This site poses a problem of mixed chemistry: leucines, methionines, alanines and phenylalanines lie along helices and loops, with charged groups close by. A binder has to cover the greasy parts without burying a charge that has no partner. The target is the nucleoid-associated protein CLV56_1668 from Propionibacteriales, possibly just one domain of it.

Target sequence: MFGDGTEGGMPDMSALLEQAQQMQQQLLAAKEELSHARLTGEAAGGLVKATVSGTGELVAVEIAPAAVDPEDAELLGDMVVAAVRDATERAEVLAAEKLGPFAGGFDGPSDSGPGALGSGGSPFGI

The starting design is a 65-residue minibinder with two helices: HRRALEAIYERFAQQFEQFRENLREFREENGGDGDAEMLEEIEDILKENFRIFFNLFRKMIERDS

Co-folded model of the target and the binder:
């Protein structure tokens, strides 16, 4: 509905300010959501698990005693790396889901956004 | 997964640069005096938004390097 009211690229300054502020609120909400999310990856059949936040920060590693070979610490390190990579991949999926709208709205067809997008909202969807 | 996230970042960065260019052109065409404080506020908010977005992506992309 709104109406950028502009013709020839002369935007209403108050509308631009409001759009920028709304985008900021939405970005901060997404950041908060990602910061509180926890994604778990596994390696070694579940014997090593890593948990990362939605922003990819490593939060925890759980190692079952069965995963530990005292004579091969490098193997355990490899298992941890694998678990972290698995968790990170899951976090990247979530981040793409939460941040994708800021990069141009839907990447999908218009039927992916029923009703809300209607007959042609703003190109920036902000 | 990483490729999708990188594409999202590139689009956001392109839109951010386009918006900054539009503001610069607006400022040049209008002389800039009467609205300088509002234009500055808009640009500051946009810089902060880009910073928030970039920091989220940097944490995701650079952690594994």
């Amino acid at each position: 509905m709104f109406g950028d009211g502009t013709e020839g690229g002369m935007p209403d300054m108050s509308a631009l300010l409001e759009q920028a502020q709304q985008m900021q609120q939405q970005l901060l909400a997404a950041k908060e959501e990602l910061s509180h999310a926890r994604l778990t990856g596994e390696a070694a059949g579940g014997l090593v698990k890593a948990t990362v936040s939605g922003t990819g920060e490593l939060v925890a590693v759980e190692i079952a005693p069965a995963a530990v070979d005292p004579e091969d610490a490098e193997l355990l390190g490899d298992m941890v790396v694998a678990a972290v990579r698995d968790a990170t991949e899951r976090a990247e999926v979530l981040a793409a889901e939460k941040l994708g709208p800021f990069a141009g709205g839907f990447d999908g067809p218009s039927d992916s956004g029923p009703g809300a997008l209607g007959s042609g909202g703003s190109p920036f969807g902000i | 997964h990483r490729r999708a996230l990188e594409a999202i970042y590139e689009r956001f960065a392109q839109q951010f640069e386009q918006f900054r260019e539009n503001l610069r052109e607006f400022r040049e065409e209008n002389g800039g005096d009467g609205d300088a404080e509002m234009l500055e506020e808009i640009e500051d908010i946009l810089k902060e938004n880009f910073r928030i977005f970039f920091n989220l992506f940097r944490k995701m992309i650079e952690r594994d390097s």

Nothing here is measured in a lab: every structure and outcome is a computed prediction. Each variant is built on the best design so far and compared with it, and changes are always to the binder.

## R2N/L39F/F53K/F57Y

Q: Binder R2 makes a backbone hydrogen bond to target E92, L39 touches target M13, and F53 rests on target L27, L99 and F102. F57 has no steady partner. Does R2N/L39F/F53K/F57Y impair predicted binding?

A: Yes, severely, and no reliable pose emerges. Lysine in the greasy seat at 53 is a likely culprit, though four simultaneous changes leave the blame uncertain.

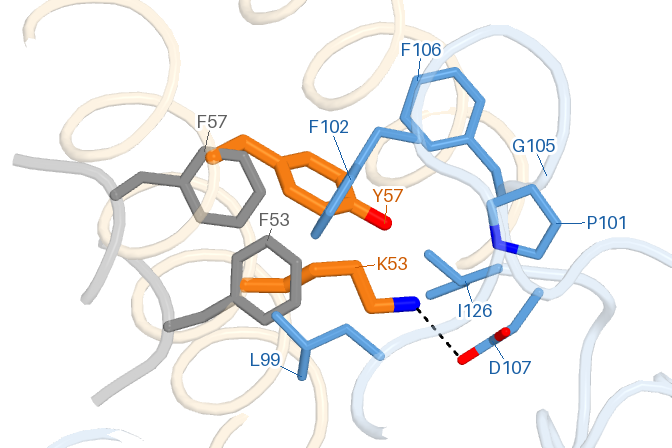
F53K and F57Y near target L99, F102 and F106, with old side chains gray, new ones orange and target residues blue. Here and below, any dashes link polar atoms that lie close in one sampled model; only those that persist from model to model count as bonds in the text.

## Q15L/N49R/L56E/R63Q

Q: Binder Q15, N49 and R63 hydrogen-bond to the target backbone at A103, A20 and G56, respectively. N49 also bonds to target Q24, and L56 touches target K31, T55 and L99. What would you expect from Q15L/N49R/L56E/R63Q?

A: Expect much weaker binding, with no trustworthy pose. Replacing three hydrogen-bonding side chains while putting a charge beside target L99 may be too disruptive.

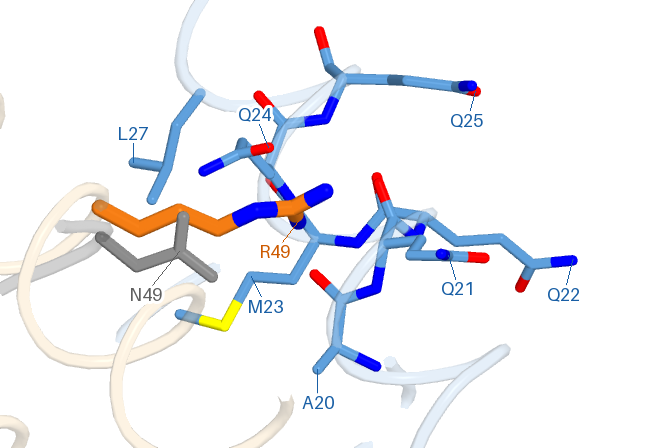
N49R laid onto the earlier design's pose, near target A20, Q24 and L27.

## L46F/I52E/M60E

Q: Binder L46 touches target A20, I52 touches target L28, and M60 lies against target T55, A91 and E92. Does L46F/I52E/M60E hold the target more firmly in the prediction?

A: No, far less firmly, and its placement is uncertain. Plausibly, one glutamate spoils a hydrophobic contact and the other repels target E92.

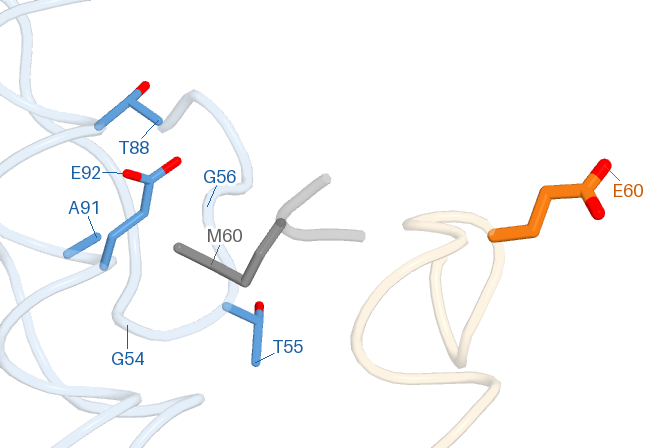
M60E laid onto the earlier design's pose, near target T55, A91 and E92.

## F26Y/L39F/L46I/L56A

Q: Binder F26 covers target M10, P11 and M13, and L39 shares M13. L46 meets target A20, and L56 meets target K31, T55 and L99. How does F26Y/L39F/L46I/L56A change predicted binding?

A: It erodes binding. With no dependable pose to inspect, crowding around target M13 and lost packing at binder position 56 are only guesses.

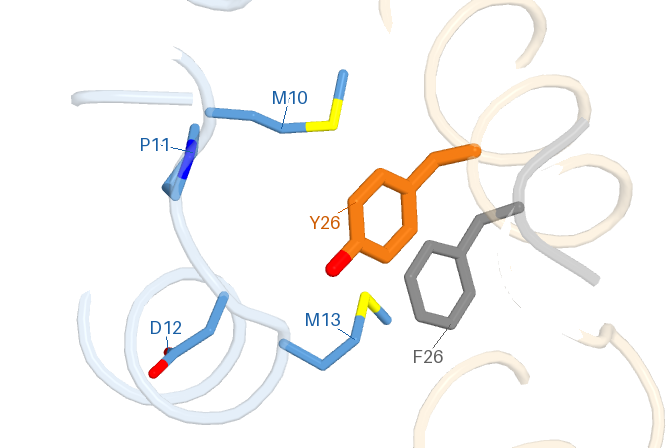
F26Y beside target M10, P11 and M13.

## F53M/K59E/M60I

Q: Binder F53 sits on target L27, L99 and F102, K59 grazes target T55, and M60 contacts target T55, A91 and E92. Can F53M/K59E/M60I out-bind the best design so far in the prediction?

A: Yes, it can, and all three changes carry forward. M53 keeps target L99 and F102, I60 keeps only target T55, and E59 still just grazes it. Binder R2 loses its backbone bond to target E92. These thinner contacts don't explain the gain.

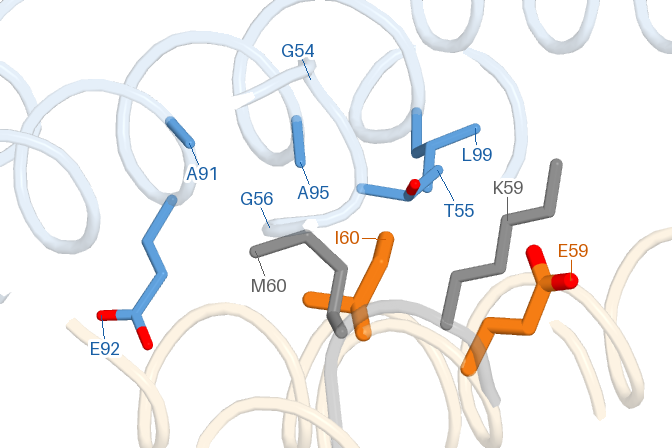
M60I and K59E near target T55, A91 and E92.

## I45V/L46A

Q: Binder I45 now touches target A20 and Q24, while L46 only brushes A20. True or false: I45V/L46A is predicted to outperform the best design so far.

A: True, and both changes stay. V45 adds target Q21, and A46 meets target F124. Binder F12 and F16 also reach F124, and N22 reaches target I126, although F57 leaves target L99. Smaller side chains may make room for the target's hydrophobic tail.

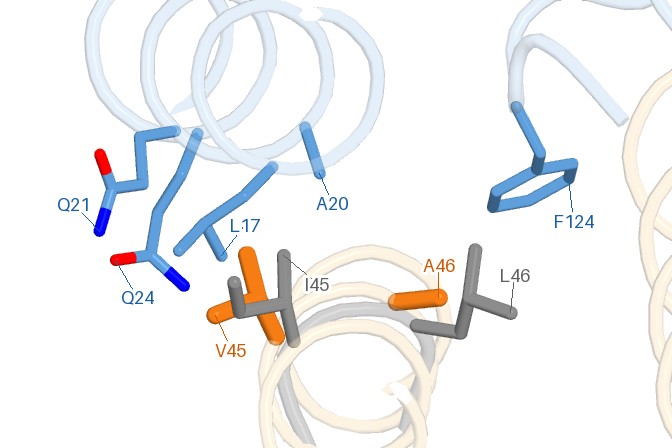
I45V and L46A near target A20, Q21, Q24 and F124, with the old binder laid onto the new pose.

## Q15G/F26M/E41K/R63N

Q: Binder Q15 touches target S122 and F124, F26 covers target P11 and M13, E41 meets target L17, and R63 skims target G56. Does Q15G/F26M/E41K/R63N impair predicted binding?

A: No, it improves binding, and all four are kept. N63 hydrogen-bonds to the backbone of target T55, M26 touches target M13 and I126, and G15 and K41 make only glancing contact. Binder F12 and F16 trade target F124 for F106, and F12 gains a backbone-to-backbone bond with target A103. The new bonds probably help, but no change is isolated.

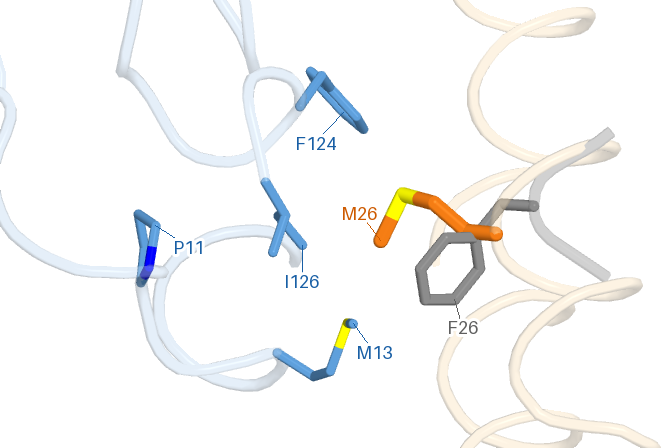
F26M among target P11, M13, F124 and I126.

## H1S/D64S

Q: Binder H1 leans on target E92 and V93. D64 touches target T88, with its negative charge close to E92. What would you expect from H1S/D64S?

A: Expect stronger binding, probably, so both serines carry forward. S64 hydrogen-bonds to target E92, S1 makes only light contact, and binder N63 loses a contact with target E57. Turning a repulsion into a hydrogen bond is an appealing explanation, though S1 could contribute.

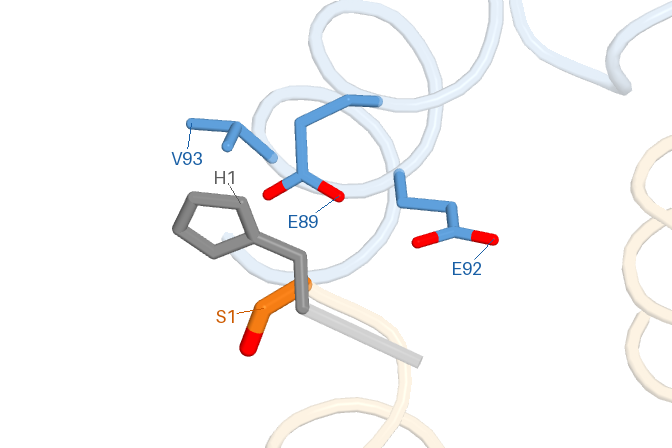
H1S near target E89, E92 and V93.

## S1R/S64K

Q: Binder S1 brushes target E89, E92 and V93, and S64 bonds to E92. Is S1R/S64K predicted to grip the target more firmly?

A: No, less firmly. R1 merely skims target E92 and V93, and K64 skims target E57. Neither forms a salt bridge, so nothing seems to repay the lost hydrogen bond.

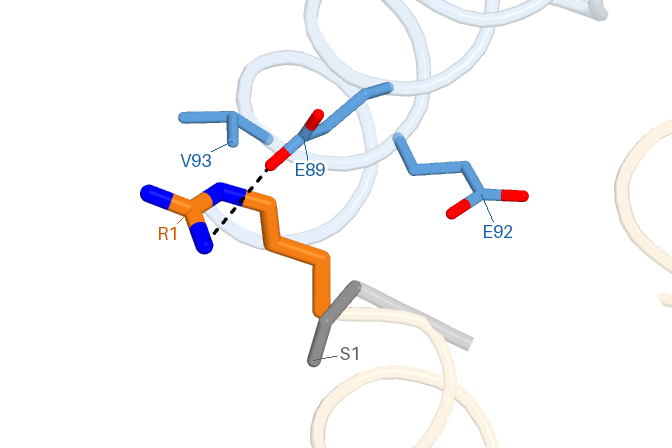
S1R near target E89, E92 and V93.

## G15A/F16L/N49L/L56F

Q: Binder G15 grazes target F106 and D107, F16 rests on F106, and L56 touches target K31. N49 bonds to target Q24 and the A20 backbone. How does G15A/F16L/N49L/L56F alter computed binding?

A: It erodes binding badly. L49 touches target M23 and Q24 but cannot make asparagine's side-chain bonds. A15 and L16 turn to target F124, while binder F12 loses target F106 and its bond to A103, and binder R11 loses a salt bridge to target D107. F56 spreads over target K31, L34, T55 and L99, but extra packing apparently cannot cover these losses.

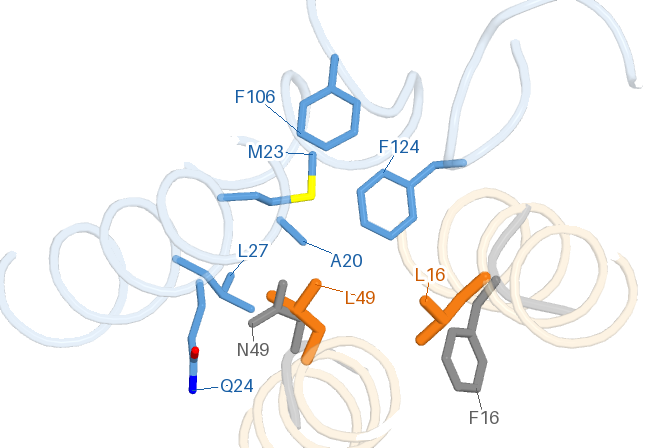
N49L and F16L with target A20, Q24, F106 and F124.

## R11E/M38L/K41L/E59P

Q: Binder R11 pairs with target D107, M38 covers target M13 and L17, K41 brushes L17, and E59 hydrogen-bonds to target T55. Can R11E/M38L/K41L/E59P out-bind the best design so far in the prediction?

A: No, it falls short. L41 picks up target L17 as L38 lets it go. E11 loses the salt bridge and P59 the hydrogen bond, while binder R2 and F12 lose their salt bridge to target E92 and bond to target A103, respectively. These losses probably matter, and proline may strain the second helix.

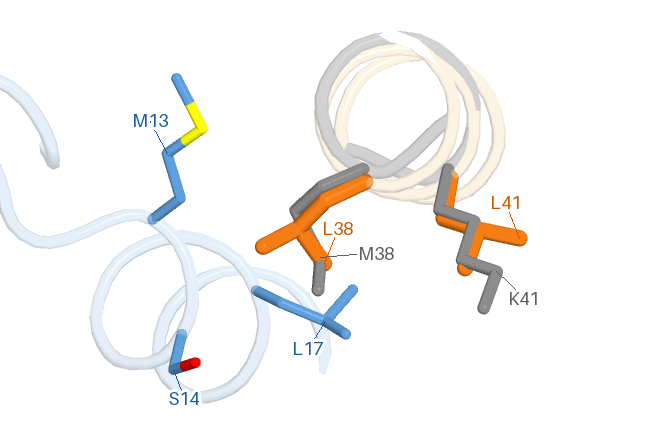
M38L and K41L near target M13, S14 and L17.

## I42V/L56D

Q: Binder I42 nestles against target M13, L16 and L17, and L56 touches target K31. True or false: I42V/L56D is predicted to bind better.

A: False, it underperforms by a wide margin and yields no credible pose. Valine may underfill its seat, while aspartate favors helices poorly and brings a charge near hydrophobic target residues.

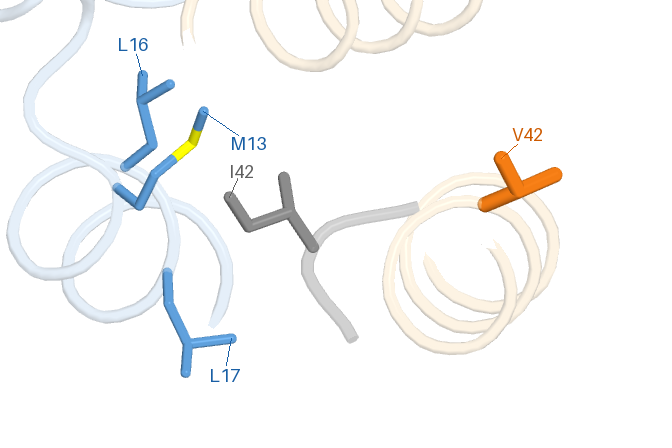
I42V laid onto the earlier design's pose, near target M13, L16 and L17.

## S1Y/L5N

Q: Binder S1 lightly touches target E89, E92 and V93, and L5 lies on target E92, A95 and A96. Does S1Y/L5N impair predicted binding?

A: Yes, binding suffers. Y1 settles against target E92 and V93, and N5 bonds to the target backbone at E92 and A96. However, binder R2 loses both links to E92, and R11 its salt bridge to target D107. The alanine-lined patch may prefer leucine to a polar amide.

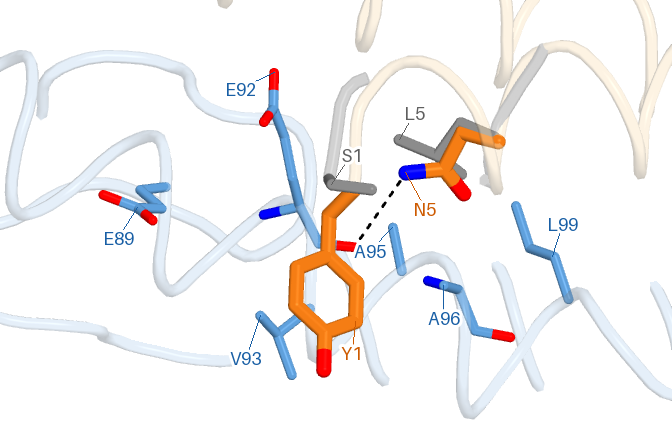
L5N and S1Y near target E92, V93, A95 and A96.

## Q18R/L56T

Q: Binder Q18 has no consistent target contact, and L56 touches target K31. What would you expect from Q18R/L56T?

A: Expect roughly unchanged binding, so neither change is kept. R18 finds no steady partner, and T56 grazes target K31, L34 and L99. Position 56 apparently tolerates a smaller, uncharged side chain here.

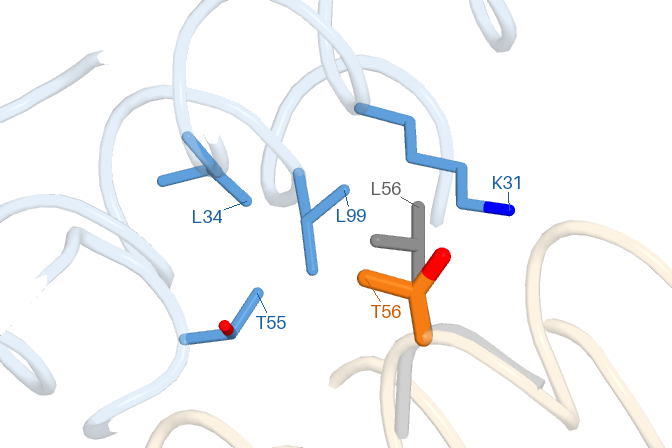
L56T near target K31, L34, T55 and L99.

## F16Y/E48Q

Q: Binder F16 rests on target F106, and E48 just reaches target Q24. Does F16Y/E48Q hold the target more firmly in the prediction?

A: No, about as firmly, and it is set aside. Y16 preserves the aromatic contact, which may be what counts there. Q48 adds a hydrogen bond to target Q24 without evident benefit.

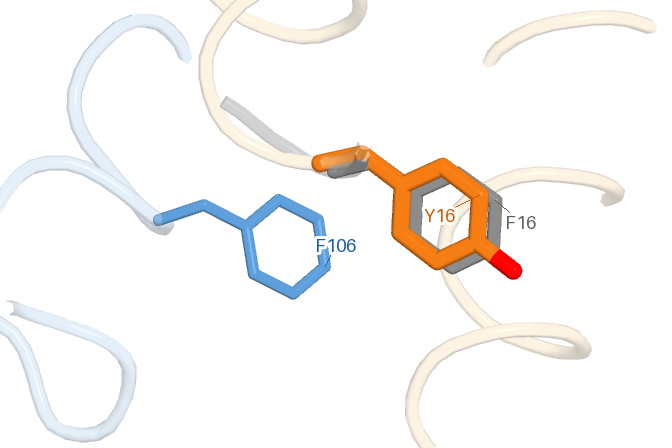
F16Y beside target F106.

## L5G/I42F

Q: Binder L5 covers target E92, A95 and A96, and I42 meets target M13, L16 and L17. How does L5G/I42F change modelled binding?

A: It weakens binding sharply, and the pose shifts. F42 adds target A20 and I126, but G5 has no steady contact. Binder I8 leaves target L99 and G100, and R2 loses its salt bridge to target E92. Glycine probably loosens the first helix, and the bulky ring may push the binder out of place.

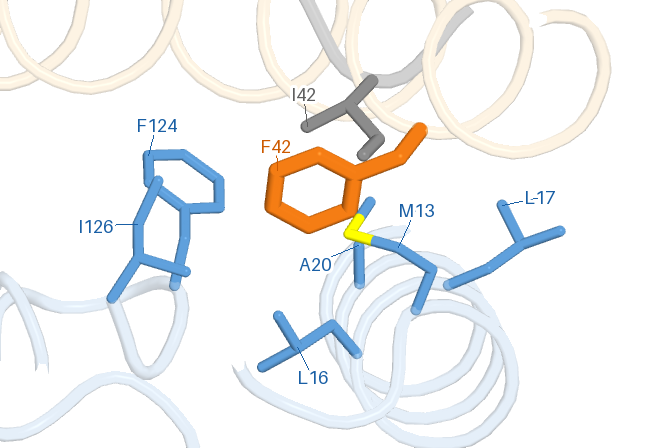
I42F among target M13, L16, L17, A20 and I126.

## F16Y/L56T

Q: Binder F16 touches target F106, and L56 touches target K31. Can F16Y/L56T out-bind the best design so far in the prediction?

A: No, it roughly ties and is not kept. Y16 stays on target F106, and T56 skims target K31, L34 and L99. As in their earlier pairings, both changes appear tolerated.

## What the predictions favor

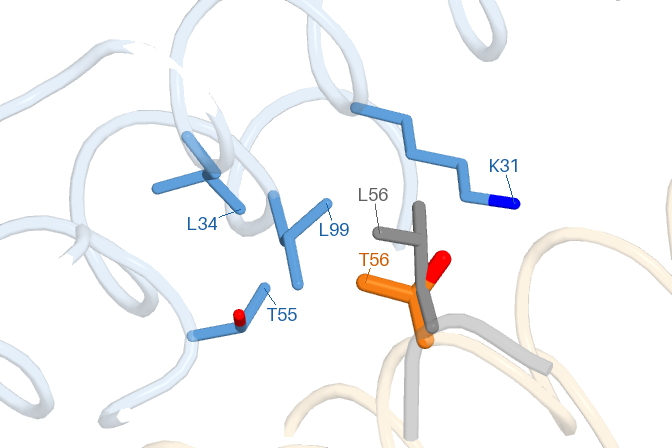
L56T beside target K31, L34, T55 and L99.

The best design overall is the H1S/D64S variant, which also carries Q15G/F26M/E41K/I45V/L46A/F53M/K59E/M60I/R63N. It is predicted to bind far better than the starting design, with a confidently modelled interface.

Final sequence: SRRALEAIYERFAQGFEQFRENLREMREENGGDGDAEMLEKIEDVAKENFRIMFNLFREIIENSS

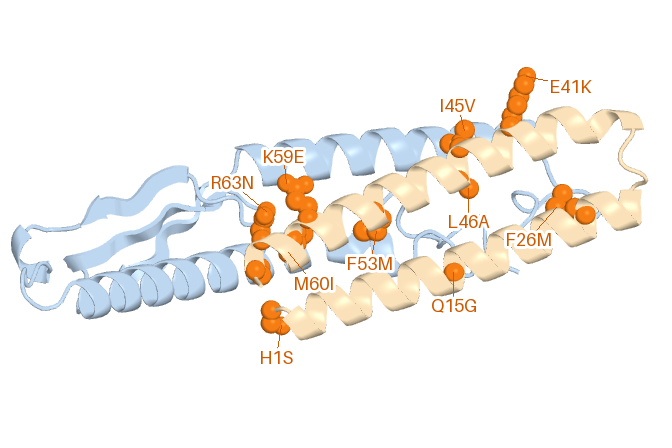
The whole final complex, with the target pale blue, the binder pale orange and side chains that differ from the start shown as orange spheres.

Because changes came in groups, preferences at single positions are inferences. The predictions favor hydrophobic side chains at binder positions 5, 8 and 53 along the target stretch from A95 to A103, and aromatic rings at 12, 16 and 19 around target F106. Binder M26, M38, L39 and I42 enclose target M13, and I52 covers target L28. Small residues at 45 and 46 seem to leave useful room.

Polar groups are favored where they have partners: binder N49 with target A20 and Q24, R2 and S64 with target E92, R11 with target D107, and E59 and N63 with target T55.

The predictions argue against charges at binder positions 52, 53, 56 and 60, an acid at 64 beside target E92, a polar residue or glycine at 5, and resizing I42. Added bulk and charge fare poorly when they come at the expense of established hydrogen bonds and snug hydrophobic contacts.